Researcher: The binder covers a surface of loops and neighbouring strands on a DUF4313 domain-containing protein from Mammaliicoccus sciuri.

Target sequence: MKVNYNNKTLKIDVELYLTGTTGIIAYDEDGEVYGQLTTNTVVPMLEEWITVDTNNYPSVDKALIEAGIIEQEPITYVHSGFCSYPMYSLTDEVCSIALESSE

Starting minibinder: NRRRFVLFWNRSPEAGRQMIEIGEQIFDGVARRVGEDDPEYRRLREEYDPSDPDAFYDILERLADLWRRARQ

Predicted complex (target, then binder):
């Protein structure tokens, strides 16, 4: 999966972690880790629900929407510390890929 | 993911409270899209039982379905 962000093309991996949370890791074209685009929440919910780290990656949720990775409208906002993070649902296609990767 | 949800819930009373808090925020978000008077939304609120993690997970799945079915 690919996403255009900050004038870069990033390769995206969507993974369900052992903790039960779903994460999005971005890599640059050279295969180097660009960063984790989701917050490190310790509270597992549904696999399709992710919190996007718009604090460290401003407007990256818009880029993920344009790439068809997450739905257009946030379900809610999750508050952590002094920050508020939008929670989105993964699209059905992307959610299926993440579940297959977790076996 | 149900197993991980239930395991985390049973980890401590604080874990359960955190999950309930986020669940309430999700309920509020769904209400903003479908309205508090939506029949399925009201039914989910009536059936909601935060004392049972398996029942709670079922409610979250139905909330997700309602969110996806709700239109523009």
């Amino acid at each position: 999966m690919k996403v255009n962000y900050n004038n870069k093309t990033l390769k995206i991996d969507v993974e369900l972690y052992l903790t039960g949370t779903t994460g999005i890791i971005a890599y640059d074209e050279d295969g180097e880790v660009y960063g984790q685009l989701t917050t490190n929440t310790v509270v597992p919910m549904l696999e399709e629900w992710i919190t996007v780290d718009t604090n460290n990656y401003p407007s990256v949720d818009k880029a993920l929407i344009e790439a068809g990775i997450i739905e257009q409208e946030p379900i809610t906002y999750v508050h952590s510390g002094f920050c508020s993070y939008p929670m989105y649902s993964l699209t059905d296609e992307v959610c299926s890929i993440a579940l297959e990767s977790s076996e | 993911n149900r197993r991980r949800f239930v395991l985390f819930w049973n980890r401590s009373p604080e874990a359960g409270r955190q999950m309930i808090e986020i669940g309430e925020q999700i309920f509020d978000g769904v209400a903003r899209r479908v309205g508090e008077d939506d029949p399925e939304y009201r039914r989910l609120r009536e059936e909601y039982d935060p004392s049972d993690p398996d029942a709670f997970y079922d409610i979250l799945e139905r909330l997700a379905d309602l969110w996806r079915r709700a239109r523009q």

What does that surface offer?

Modeller: A hydrophobic patch, formed by the target's V43 to L46, W49, I75 and M87, with glutamates such as E47, E48 and E73 around it. The binder meets it with its N-terminus and helices 1, 2 and 4. All structures and outcomes here are computational predictions, with no experimental measurement behind them.

Researcher: In binder helix 1, F8 rests against the target's V43 and P44. What does F8Y do?

Modeller: The modelled interaction is essentially unchanged. Tyrosine touches the same residues, so its hydroxyl seems to add little. The starting sequence remains the working design.

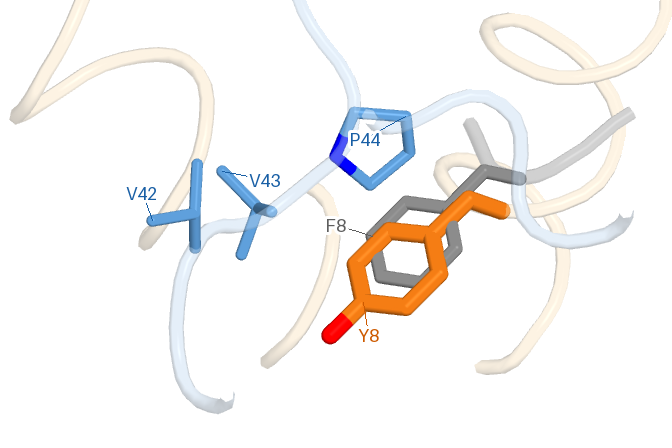
F8Y beside target V42, V43 and P44, with the old side chain gray, the new one orange and target residues blue. These views use one predicted model apiece and draw its polar contacts as dashes; the text counts only contacts that most of the models share.

Researcher: L60, in helix 4, sits against the target's M45, L46 and W49. What about L60Q?

Modeller: The modelled interaction gets weaker, so leucine stays. Glutamine holds only L46, and although binder F5 gains target P44, binder N1 loses its hold on target G20 and M45. A polar amide probably suits this greasy patch poorly.

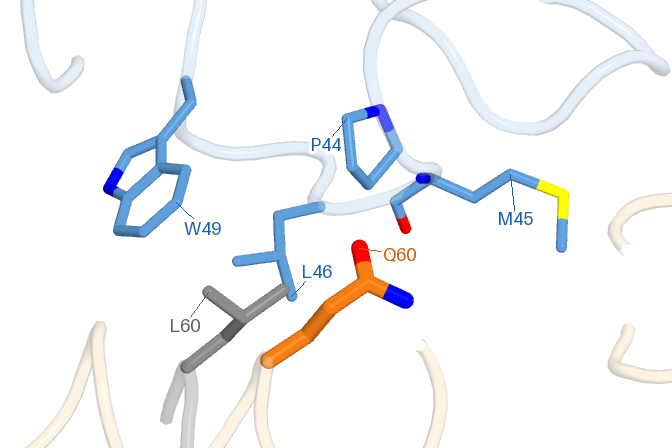
L60Q with target M45, L46 and W49.

Researcher: The binder's N1 hydrogen-bonds to the backbone of target G20 and M45, and through its own backbone to E47. And N1S?

Modeller: This mutant has a stronger modelled interaction and becomes the working design. Serine retains only the backbone bond to target E47, so the contacts don't explain the gain.

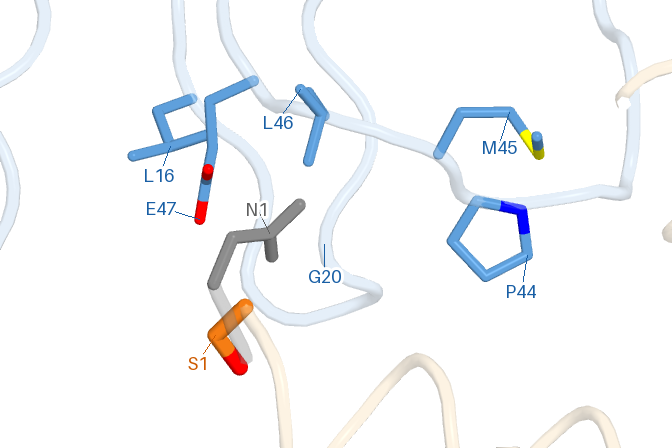
N1S with target G20, M45 and E47.

Researcher: R68, in helix 4, forms a salt bridge with target E48. How does R68P fare?

Modeller: It weakens the modelled interaction and is dropped. Proline makes no lasting target contact, and binder L60 slips off target M45. The lost charge pair could be responsible, as could proline's tendency to disrupt helices.

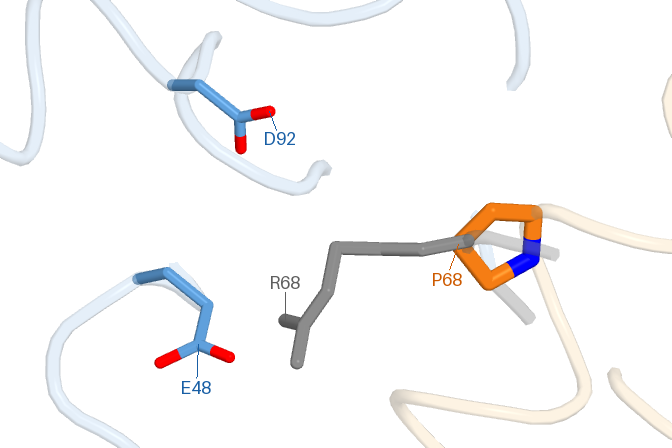
R68P with target E48 and D92.

Researcher: In helix 2, I26 lies against the target's W49 and M87. What happens with I26V?

Modeller: The prediction hardly moves, and isoleucine stays. The shorter valine keeps W49 but not M87, suggesting that this reach to M87 is dispensable.

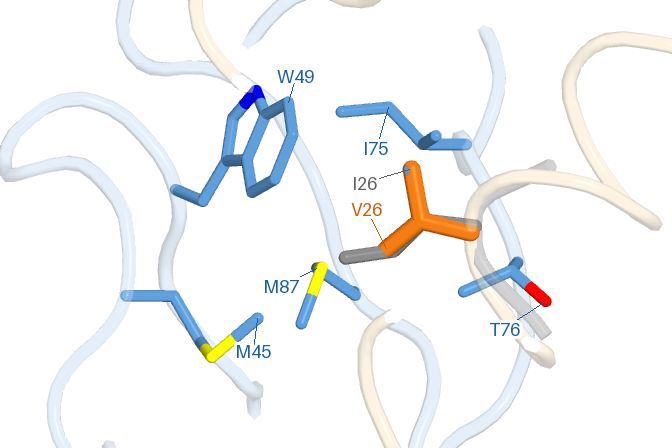
I26V with target W49, I75 and M87.

Researcher: Back at binder L60, against target M45, L46 and W49, what does L60F give?

Modeller: A weaker modelled interaction, so it is not kept. Phenylalanine touches L46 and W49 but loses M45, as glutamine does. Being hydrophobic is apparently not enough, and leucine's branched shape may fit better than a flat ring.

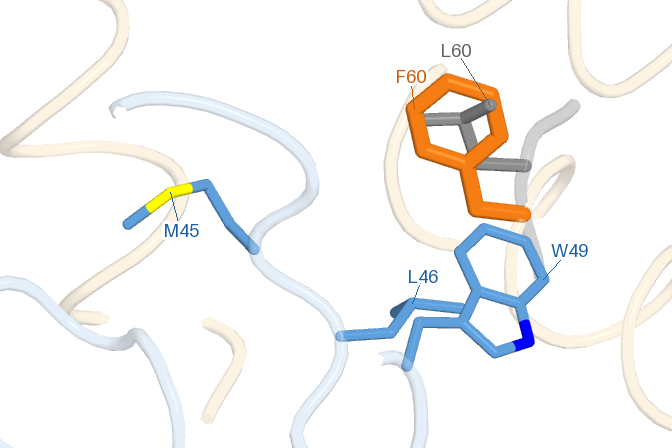
L60F with target M45, L46 and W49.

Researcher: In helix 4, E61 grazes target L46, while R71 forms a salt bridge with target E71. What about E61I/R71H?

Modeller: The modelled interaction stays about level, and neither substitution is adopted. Isoleucine still only brushes L46, and histidine trades the salt bridge for contact with target E73. Neither original side chain looks essential, though opposing effects could cancel.

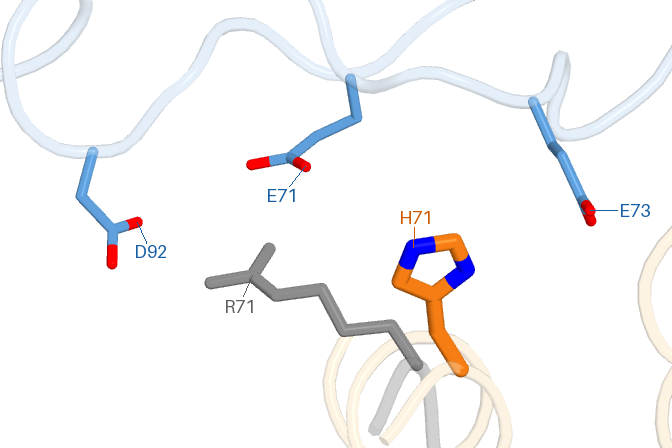
R71H with target E71, E73 and D92.

Researcher: In the same helix, Y57 touches target L46 and A64 touches target W49. How does Y57H/A64L do?

Modeller: The modelled interaction gets much weaker, and both are discarded. Histidine keeps L46, while leucine spreads across target L46, E48 and W49. Binder V30 gains target I75, but binder R68 loses its salt bridge to E48. Leucine may be crowding a tight spot, but the paired substitutions can't be judged separately.

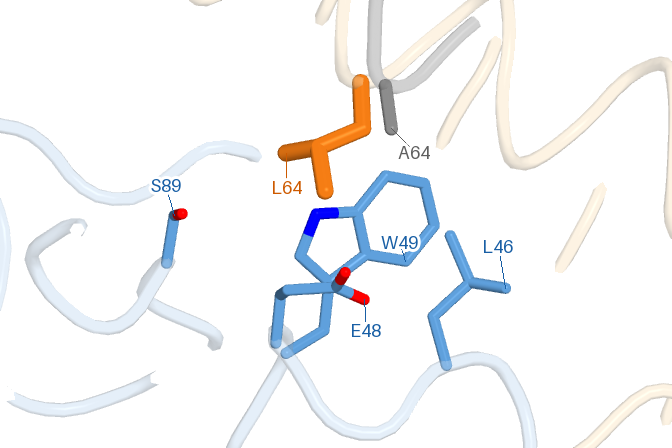
A64L with target L46, E48 and W49.

Researcher: R32, in helix 2, only skims the target's I75 and T76. What comes of R32L?

Modeller: No real change is predicted, so arginine remains. Leucine finds no stable contact, probably because this position lies at the edge of the interface.

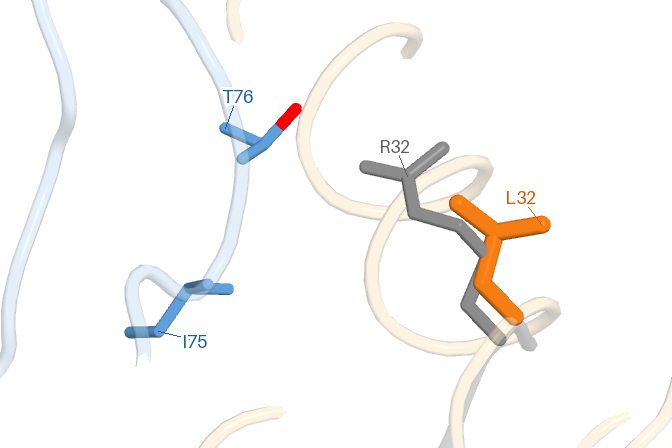
R32L with target I75 and T76.

Researcher: And Y57W alone, where the binder's tyrosine leans on target L46?

Modeller: The modelled interaction is much the same, and tyrosine stays. Tryptophan also leans on L46, so the larger ring seems tolerated without finding another partner.

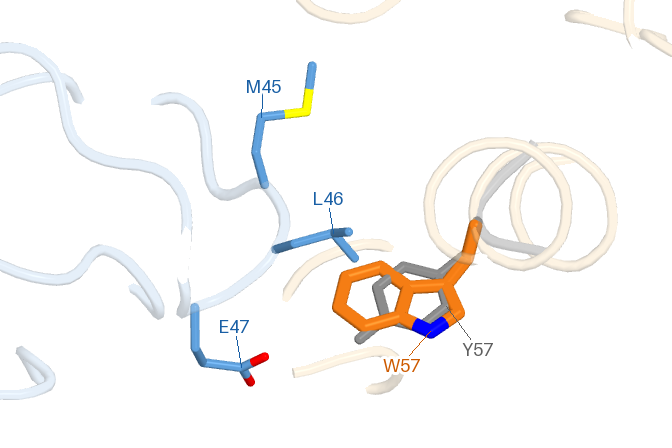
Y57W with target M45, L46 and E47.

Researcher: What if binder R32, with its light touch on target I75 and T76, takes the substitution R32M?

Modeller: That leaves the prediction about where it is, and the working design stands. Like leucine, methionine settles on nothing, so hydrophobicity appears to earn little here.

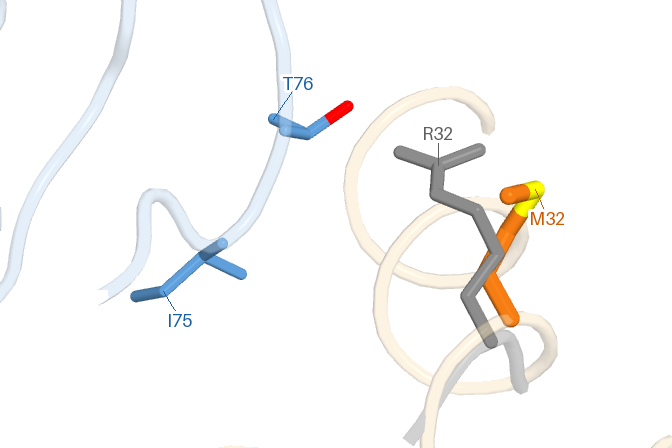
R32M with target I75 and T76.

Researcher: Q25, in helix 2, hydrogen-bonds through its backbone to target T76. What does Q25G do?

Modeller: The modelled interaction gets stronger, and Q25G joins N1S in the working design. The backbone bond survives. Binder I26 now reaches target I75, binder R32 hydrogen-bonds to the I75 backbone, and binder E61 contacts target L46. Glycine usually costs helix stability, but removing the side chain may let this helix settle closer to the target's strand.

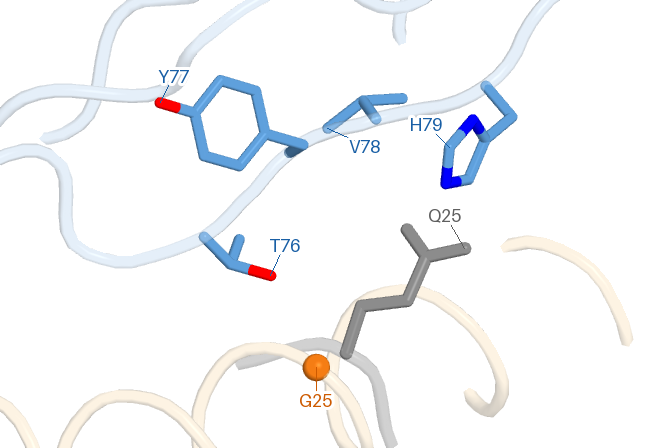
Q25G with target T76, Y77 and V78.

Researcher: Binder I26 now touches target W49, I75 and M87. How does I26V fare in this setting?

Modeller: The modelled interaction holds steady, and isoleucine is retained. Valine keeps W49 and I75, while binder I22 picks up target M87, perhaps compensating.

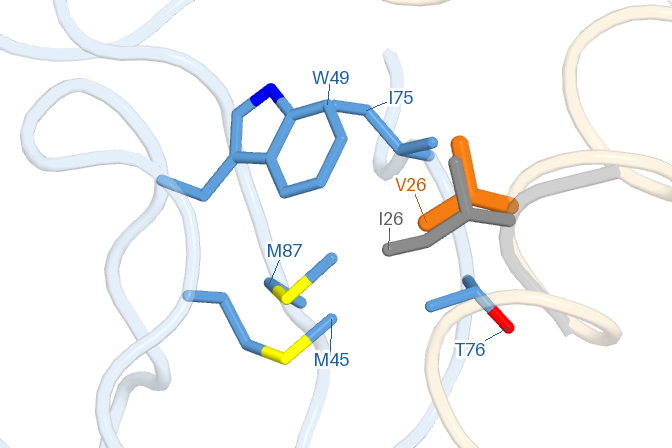
I26V with target W49, I75 and M87.

Researcher: Binder F8 contacts target V43 and P44, and G23, in helix 2, just brushes target M45. What about F8Y/G23T?

Modeller: Together they strengthen the modelled interaction, and both enter the working design. Tyrosine keeps only P44, and threonine still just brushes M45. Binder R4 gains target P44 and binder I22 gains M87, while binder I26 and E61 let go of M87 and L46 respectively. The packing may have shifted favorably. F8Y alone is neutral in the starting sequence, but G23T has no mutant of its own, so neither can take the credit.

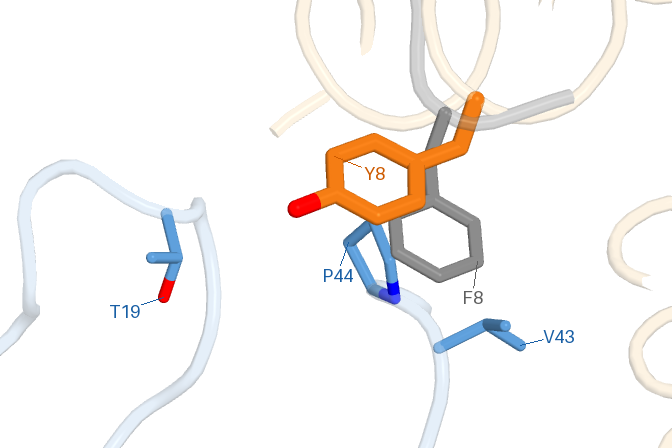
F8Y with target T19, V43 and P44.

Researcher: In helix 2, I22 now nestles against target M45, V78 and M87, and I26 against W49 and I75. What does I22T/I26V give?

Modeller: Here the modelled interaction gets weaker, and the pair is set aside. Valine preserves its contacts, but threonine loses V78. Binder Y8 regains target V43, while binder R4 loses P44 and binder M19 loses M45. Since I26V is neutral in earlier backgrounds, I22T is the likelier cause.

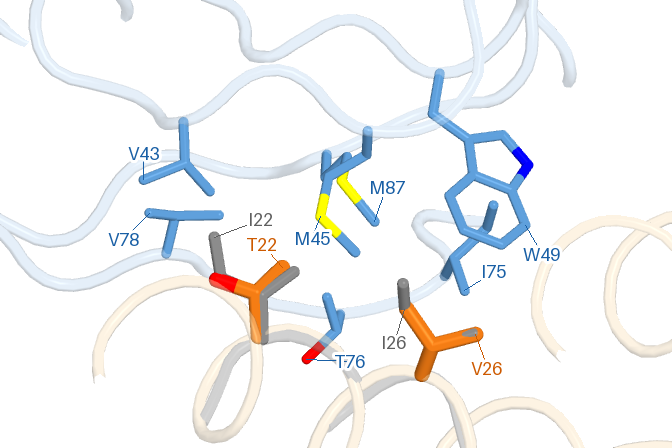
I22T/I26V with target M45, W49, I75, V78 and M87.

Researcher: And I22T by itself, replacing that isoleucine against target M45, V78 and M87?

Modeller: The modelled interaction is weaker again, so isoleucine stays. Threonine keeps only M45. Binder Y8 and I26 regain target V43 and M87 respectively, and binder R4 loses P44. This substitution suffices for a loss, probably because a smaller, polar side chain fills the hydrophobic site poorly.

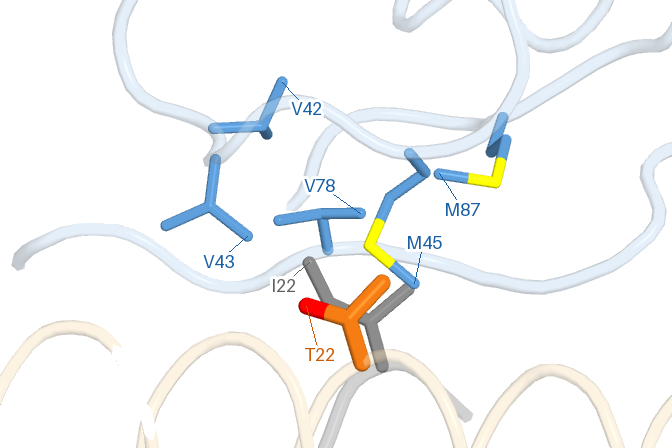
I22T with target M45, V78 and M87.

Researcher: Which design comes out best overall?

Modeller: The one carrying N1S/F8Y/G23T/Q25G. Its modelled interaction is much stronger than the starting design's, and its interface is predicted with confidence.

Final sequence: SRRRFVLYWNRSPEAGRQMIEITEGIFDGVARRVGEDDPEYRRLREEYDPSDPDAFYDILERLADLWRRARQ

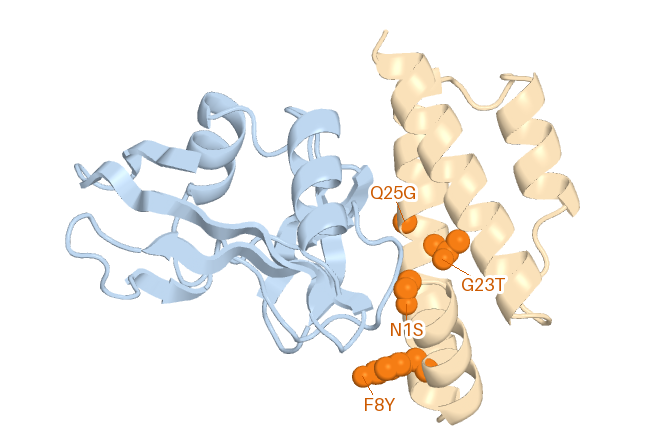
The final complex, with the target pale blue, the binder pale orange and side chains that differ from the start as orange spheres.

Researcher: So what does this target want from a binder?

Modeller: The predictions favor branched hydrophobic side chains at the centre: binder I22 against target M45, V78 and M87, and binder L60 against M45, L46 and W49. Binder position 26 accepts isoleucine or valine, and position 57 tyrosine or tryptophan. Serine is favored at binder position 1, glycine at 25, and Y8 together with T23.

At the acidic rim, the final model pairs binder R68 with target E48, R32 and R33 with E73, and R71 with E71 and D92, although positions 32 and 71 tolerate substitution in earlier backgrounds. The predictions argue against threonine at binder position 22, glutamine or phenylalanine at 60, proline at 68, and histidine at 57 combined with leucine at 64.